# Shaping a Minibinder for an Enterobacterales Replication Protein

A surface made of helices, strands and loops poses a mixed chemical problem. Backbone groups, charged side chains and nonpolar patches lie close together, and a binder must make up for the water it displaces from each. Here that surface belongs to a replication protein from Enterobacterales, possibly a single domain of it, and the binder is a helical protein of 75 residues. All structures and outcomes below are computed, not measured.

Target sequence: MASWLDKARDNMLRYSSGQAWPAVMKEWSVTGGFIDSHSINKTCELCDNEGLRYQFQITNVLTHYSLWVGSTCINKFVPVFVGGRELLGEEKEAEVRKIMAAARATSRQERAKSVLAQLKIKAPDRFSDPKWVANLDVGYSASQLKMIAVLCKSHRITFNSGDFKINTRKANVVDQIRLLEPWQYFNMRDAIPKSRHKQFDAWFAAKRTK

Starting binder: SLNAIMRYLYQGRYLYRRGEVNLRNAIRLLRTLRAQLREVRAMPPTRMTREAIRLIRELRRMAERVIRRARRAQQ

Computed backbone of the complex, before any changes:
Amino acid sequence: MASWLDKARDNMLRYSSGQAWPAVMKEWSVTGGFIDSHSINKTCELCDNEGLRYQFQITNVLTHYSLWVGSTCINKFVPVFVGGRELLGEEKEAEVRKIMAAARATSRQERAKSVLAQLKIKAPDRFSDPKWVANLDVGYSASQLKMIAVLCKSHRITFNSGDFKINTRKANVVDQIRLLEPWQYFNMRDAIPKSRHKQFDAWFAAKRTK
Amino acid sequence: SLNAIMRYLYQGRYLYRRGEVNLRNAIRLLRTLRAQLREVRAMPPTRMTREAIRLIRELRRMAERVIRRARRAQQ
């Protein structure tokens, strides 16, 4: 107990303007900044807890230092204000979950926009159509995401399928998914809503035995 | 985002009202407020963007008072 709480306290004090614990906690705010390392190799810069995949940015309103931290430290140490009122307890935790979900969504969208911008430069005949950017909000077909993945590989553009959405509400898109090879499906699985994973995984488990 | 700006502004006001802002921090705050004002003005006008602009102006006045007082004490 003492070591991780003491580390968080010491790190907050180090980068804060005030000298009094716990008053310095009020200097820190959640910015919405977000990193997904796609591994479990990151450390919380408050408590030094290892094994993080997701880091969220906090900034000190007075000193402007920024730290990359896990959600547990945000819930314990970082105030959240809405409408001029500091949220507490379960209301705070719910708001923190919303902030983090929004930060993850924004980060995915910015990375996807960057991929599309690079593809427009590298393959303008295919990617100048405004539908490619518009489909960030609406969702892609499986065939469209396949084309993005192939051209990203061909042009050595960093690509994560989880940064994109497939619109599985459309029957023709579901049909496209069913016709994929197993390796194609699993490469784009992160773009498919989790609610569909059980059903679709079963389709491709049967195909693997053949 | 506007929600992140609003969180910053409410928190800054809280700290300022408690007398927690020194000269160095006041100067830094003015730079941040200038950047936030540019960002908010680029957004569609809403009740929330008007509130953000009001808070930015309030905090700017408070920071300027800290700077004036520190400069007089130096003279």
């Amino acid at each position: 107990m003492a070591s991780w709480l003491d580390k968080a306290r010491d790190n907050m004090l180090r980068y804060s303007s005030g000298q009094a614990w716990p008053a310095v906690m009020k200097e820190w705010s959640v910015t919405g900044g977000f990193i997904d390392s796609h591994s479990i190799n990151k450390t919380c810069e408050l408590c030094d807890n290892e094994g993080l995949r997701y880091q969220f940015q906090i900034t000190n309103v007075l000193t402007h230092y920024s730290l990359w931290v896990g959600s547990t430290c945000i819930n314990k140490f970082v105030p959240v204000f809405v409408g001029g009122r500091e949220l507490l307890g379960e209301e705070k935790e719910a708001e923190v979950r919303k902030i983090m979900a929004a930060a993850r969504a924004t980060s995915r969208q910015e990375r996807a926009k960057s991929v599309l911008a690079q593809l427009k430069i590298k393959a303008p005949d295919r990617f100048s159509d405004p539908k490619w950017v518009a489909n960030l909000d609406v969702g892609y077909s499986a065939s469209q995401l396949k084309m993005i993945a192939v051209l990203c590989k061909s042009h050595r553009i960093t690509f994560n399928s989880g940064d994109f959405k497939i619109n599985t509400r459309k029957a023709n898109v579901v049909d496209q998914i069913r016709l994929l090879e197993p390796w194609q499906y699993f490469n784009m699985r992160d773009a498919i809503p989790k609610s569909r994973h059980k059903q679709f995984d079963a389709w491709f488990a049967a195909k693997r035995t053949k | 985002s506007l929600n992140a700006i609003m969180r910053y502004l409410y928190q800054g006001r809280y700290l300022y009202r408690r007398g927690e802002v020194n000269l160095r921090n006041a100067i830094r705050l003015l730079r941040t407020l200038r950047a936030q004002l540019r960002e908010v003005r680029a957004m569609p006008p809403t009740r929330m963007t008007r509130e953000a602009i009001r808070l930015i102006r309030e905090l700017r006045r408070m920071a300027e008072r800290v700077i004036r007082r520190a400069r007089r004490a130096q003279q």

Each step mutates the best design so far, and its mutations carry forward only if the result is favored.

## Step 1: N25Q

Problem: Binder N25, in helix 2, hydrogen-bonds to target S17 and rests against L62. What happens when N25Q lengthens it by one carbon?

Solution: The calculation strongly disfavors it and finds no reliable binding arrangement. The longer amide may fit poorly in this particular sequence context.

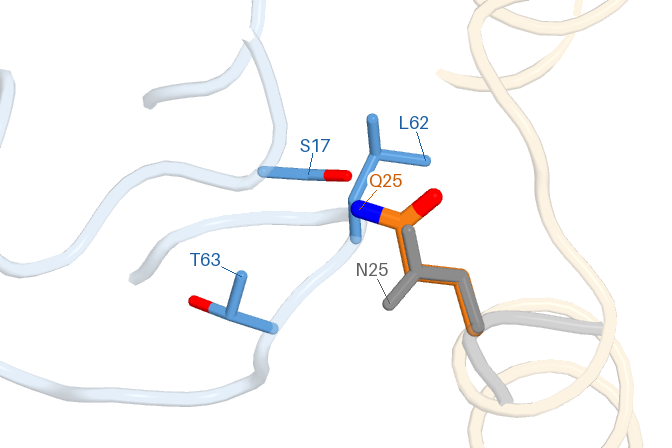
N25Q overlaid on the earlier pose, with the old side chain gray, the new one orange and target S17, L62 and T63 blue. Here and below, any dashes link polar atoms that lie close in one sampled model; a bond that most other predictions lack is treated as absent in the text.

## Step 2: A4S/Y14F/E20R

Problem: In binder helix 1, A4 touches target T31 and Y14 touches target K26, while the binder's loop residue E20 grazes target L62. How does A4S/Y14F/E20R fare?

Solution: It is strongly disfavored. Without a dependable model of the complex, the effects of the added hydroxyl, removed hydroxyl and reversed charge remain unclear.

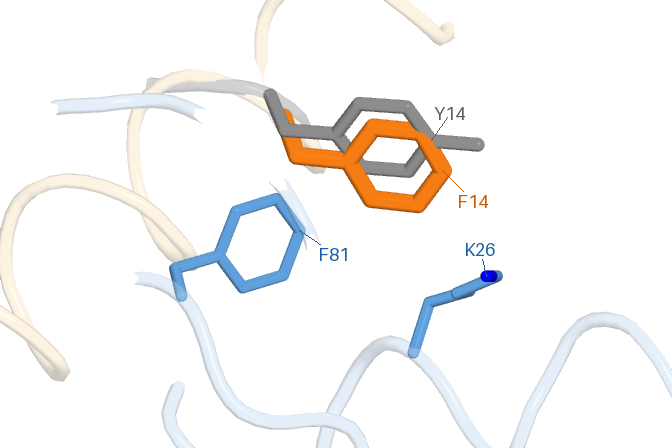
Y14F overlaid on the earlier pose, beside target K26 and F81.

## Step 3: R7K/Y8F/L15R

Problem: In helix 1, binder R7 hydrogen-bonds to the target's V30 backbone, and Y8 to its V61 backbone and H64. Binder L15 contacts target K26, E27, V61 and L62. What does R7K/Y8F/L15R do?

Solution: The calculation heavily disfavors the trio and cannot place the binder with confidence. Losing the tyrosine hydroxyl or bringing charge to a partly nonpolar patch could contribute.

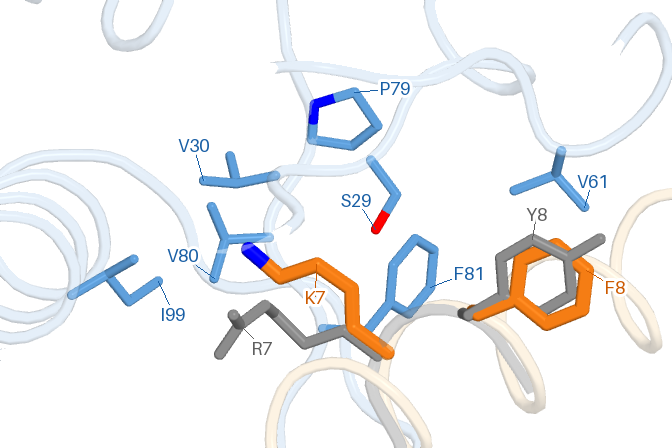
R7K/Y8F overlaid on the earlier pose, near target V30, V61 and I99.

## Step 4: E20K/V21L

Problem: Binder loop residues E20 and V21 only brush target L62. What follows from E20K/V21L, a charge reversal beside a larger side chain?

Solution: The pair is disfavored. No trustworthy pose emerges, so contacts cannot explain why.

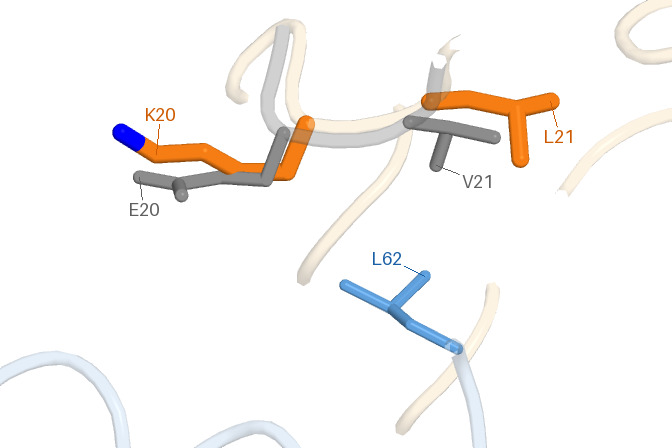
E20K/V21L beside target L62.

## Step 5: Q11L

Problem: Binder Q11, in helix 1, hydrogen-bonds to the backbone of target K26 and W28 and touches S29 and F81. How is the nonpolar Q11L received?

Solution: The calculation disfavors it, leaving the binder's placement uncertain. Leucine cannot form those side-chain hydrogen bonds, and in this context apparently nothing compensates.

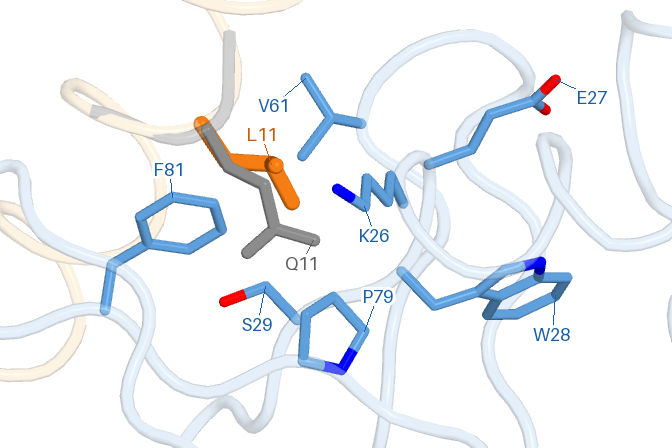
Q11L among target K26, W28, S29 and F81.

## Step 6: Q11L/G12A/T32V

Problem: Next to binder Q11, G12 grazes target V61, and in helix 2, T32 hydrogen-bonds to target H64. What if all three change, as Q11L/G12A/T32V?

Solution: This combination is favored and becomes the best design so far. L11 nestles against target K26, W28, S29, V61 and F81, and V32 against H64. A12 still only grazes V61, and binder L15 loses contact with target K26.

Since Q11L alone was disfavored, one or both companions matter. Alanine may steady the helix, or valine may suit the histidine ring.

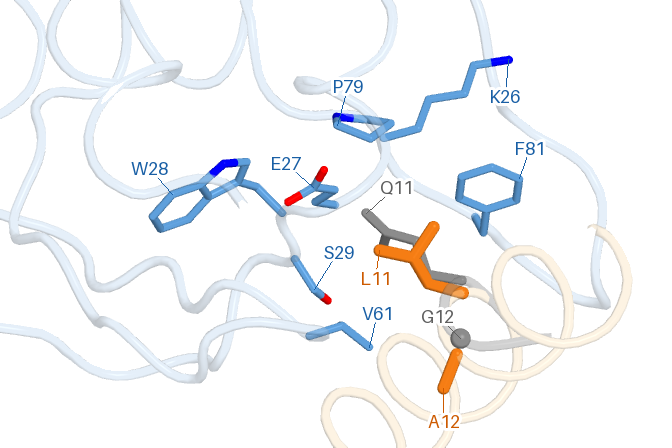
Q11L/G12A near target K26, W28, V61 and F81.

## Step 7: R7I/Y14Q/V32S

Problem: Binder R7 meets target V30 and I99, Y14 meets target K26, and V32 meets target H64. Where does R7I/Y14Q/V32S lead?

Solution: The result is strongly disfavored, with no convincing pose. Giving up a backbone hydrogen bond and nonpolar surface together may be too costly.

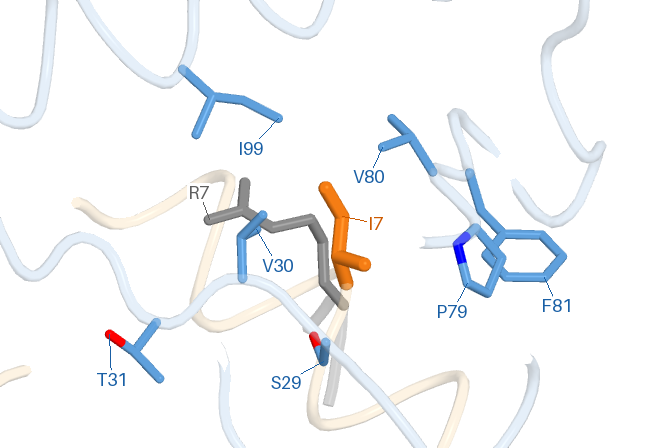
R7I near target V30, V80 and I99.

## Step 8: A4L/Y10Q/L11I

Problem: Along helix 1, binder A4 touches target T31, Y10 lies over target G83 and G84, and L11 sits by target W28 and F81. What comes of A4L/Y10Q/L11I?

Solution: The calculation disfavors it by a wide margin, and the pose is unresolved. Possible causes include the lost ring and isoleucine's branching close to the backbone.

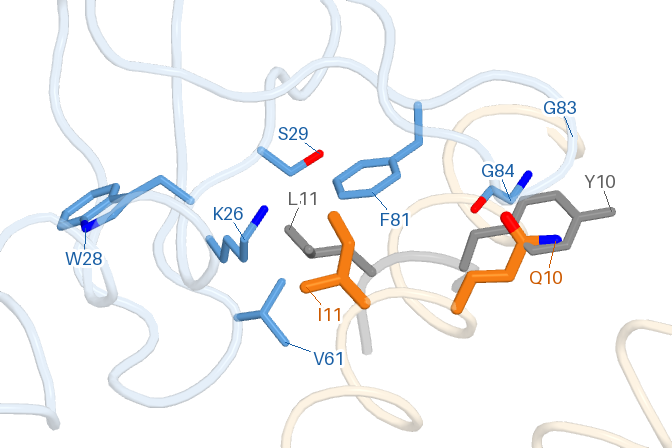
Y10Q/L11I near target W28, F81, G83 and G84.

## Step 9: Y8R

Problem: Binder Y8 currently leans on target T59 and V61. How does Y8R, trading a ring for a flexible cation, compare?

Solution: It is disfavored. R8 keeps only the V61 contact, while binder L15 loses its own contact with V61. A ring probably covers this patch better.

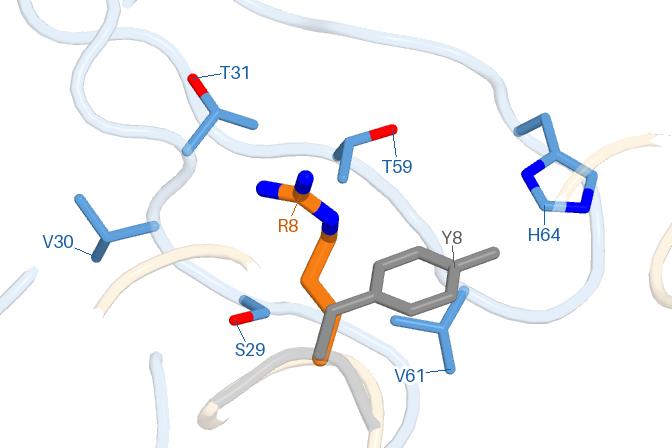
Y8R beside target T59, V61 and H64.

## Step 10: L11N/I56L

Problem: Binder L11 touches target K26, W28, S29, V61 and F81, whereas I56, in helix 3, has no stable target contact. What does L11N/I56L bring?

Solution: The calculation disfavors the pair. N11 restores hydrogen bonds to the K26 and W28 backbone but packs against F81 alone, and L56 stays off the interface. Broad packing may outweigh those bonds in this context, although I56L could also contribute.

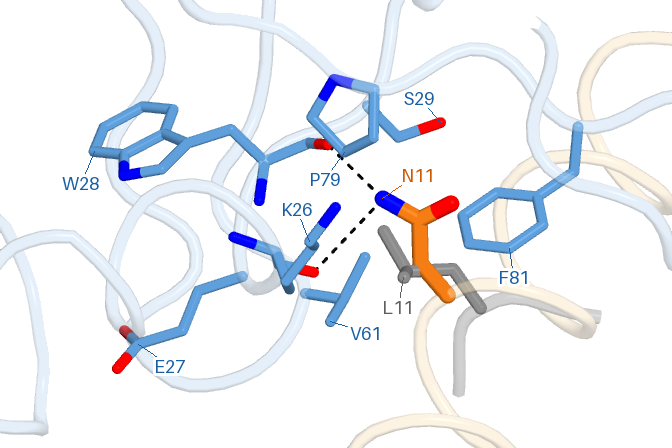
L11N among target K26, W28 and F81.

## Step 11: E20R

Problem: Binder loop residue E20 now has no consistent partner on the target. What is the effect of E20R alone?

Solution: It is favored and carried forward. R20 forms a salt bridge with target E27, plausibly turning repulsion into attraction. Its companions or the earlier sequence context may have masked this benefit in step 2.

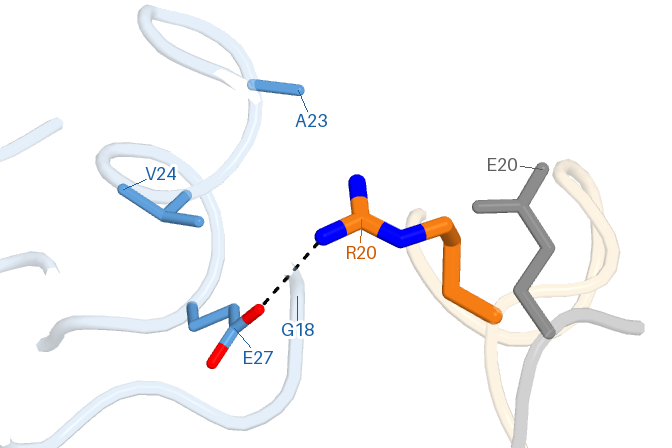
E20R near target A23, V24 and E27.

## Step 12: A4F/R7M/Y10G

Problem: Binder A4 touches target T31, R7 engages target V30 and I99, and Y10 covers target F81, G83 and G84. How does A4F/R7M/Y10G perform?

Solution: It is strongly disfavored. F4 reaches target V30, T31, G32 and I99, but M7 keeps only I99 and G10 makes no lasting contact. The added packing seems unable to offset the lost hydrogen bond and ring, and glycine may loosen the helix.

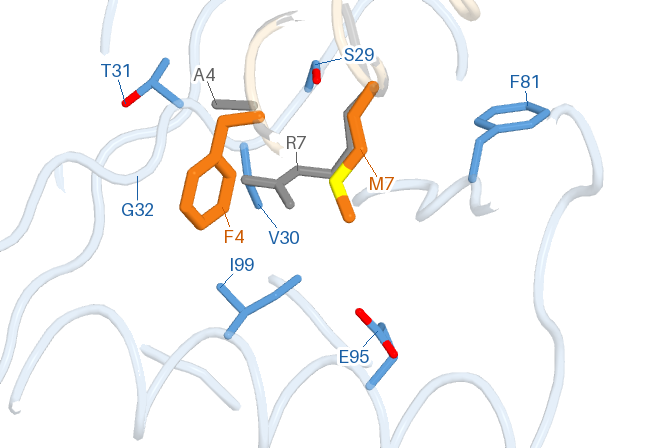
A4F/R7M near target V30, T31, G32 and I99.

## Step 13: Y14D/R20V/L29T

Problem: Binder Y14 rests on target K26 and F81, R20 pairs with target E27, and L29, in helix 2, skims target H64. What about Y14D/R20V/L29T?

Solution: The calculation disfavors this set. D14 and V20 scarcely reach the target, T29 has no regular contact, and binder Y8 loses the hydrogen bonds it makes in the best design so far. The missing salt bridge and aromatic packing are likely contributors.

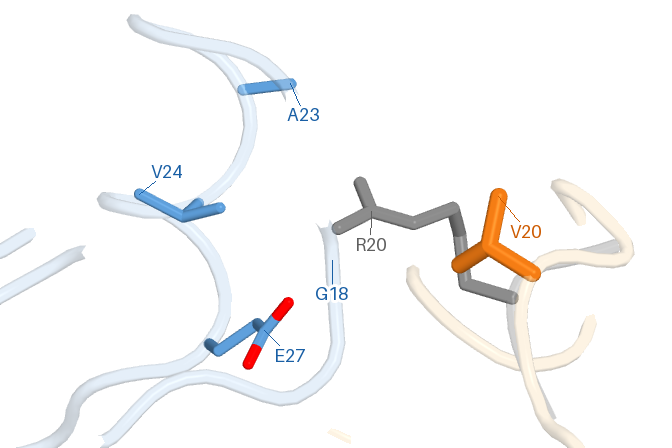
R20V near target A23, V24 and E27.

## Step 14: R7I

Problem: Binder R7 hydrogen-bonds to the target's V30 backbone and lies against I99. What does R7I do by itself?

Solution: It is disfavored. I7 contacts target V30, V80 and I99, but the backbone hydrogen bond disappears, as do those of binder Y8. Nonpolar contact appears an inadequate substitute for arginine's long reach and donor groups.

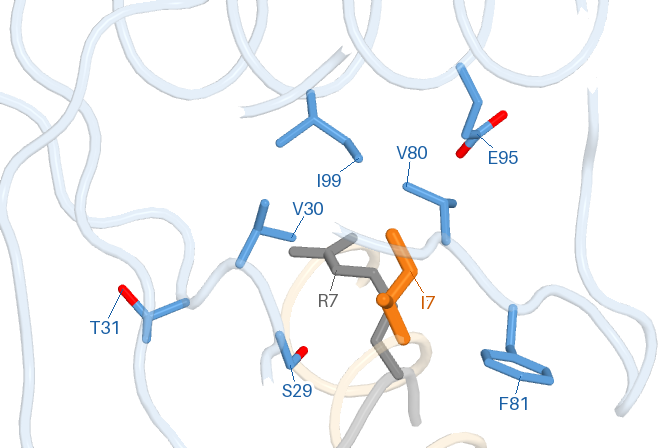
R7I beside target V30, V80 and I99.

## Step 15: N25Q/R60M

Problem: Binder N25 still meets target S17 and L62, while R60, in helix 3, has no persistent target contact. How does N25Q/R60M fare?

Solution: The calculation favors the pair, and both are kept. Q25 preserves the S17 hydrogen bond and L62 contact, M60 stays off the interface, and binder Y8 loses its hydrogen bonds. These contacts do not explain the gain. The contrast with step 1 could reflect R60M or the mutations adopted in between.

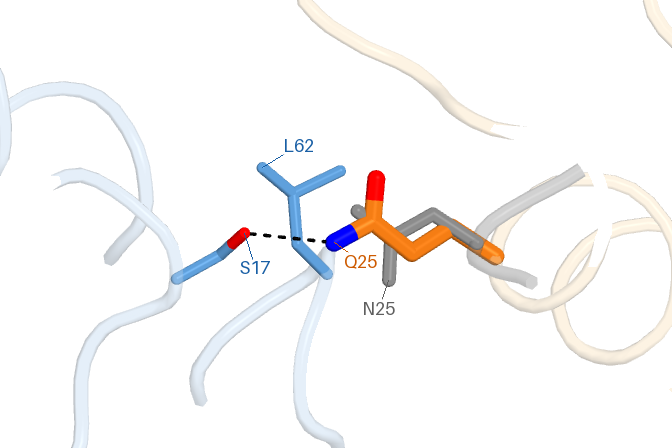
N25Q beside target S17 and L62.

## What the target wants

The overall best design carries Q11L/G12A/E20R/N25Q/T32V/R60M. It is strongly favored over the start, and its interface is predicted with confidence.

Final binder: SLNAIMRYLYLARYLYRRGRVNLRQAIRLLRVLRAQLREVRAMPPTRMTREAIRLIRELMRMAERVIRRARRAQQ

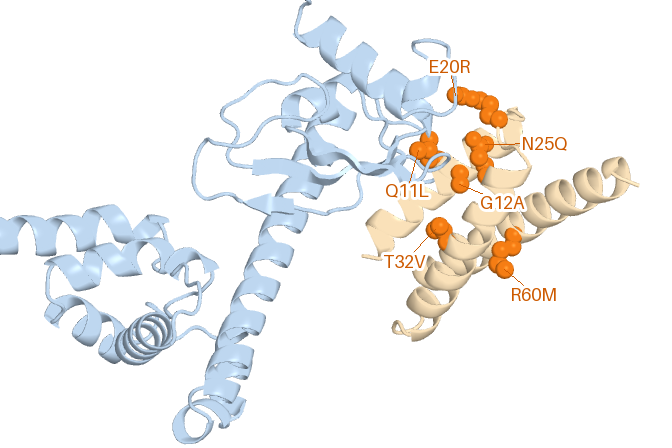
The final complex, with the target pale blue, the binder pale orange and side chains that differ from the start as orange spheres.

The predictions favor an interface carried by binder helix 1. Position 7 suits arginine, which reaches the target's V30 backbone, and position 8 suits tyrosine against target T59 and V61. Leucine at 11 packs broadly around target W28 and F81, but is favored only when introduced with G12A/T32V. Binder A4, Y10, Y14 and L15 complete this face, though none was tested alone.

Beyond that helix, the predictions favor arginine at 20, opposite target E27. An amide at 25 meets target S17, with the preferred length depending on context, and binder R28 rests on target H64.

The calculations argue against swapping the arginine at 7 for a nonpolar side chain, putting arginine at 8, or using combinations that strip the rings from 10 or 14. They also caution against judging a mutation in only one sequence context.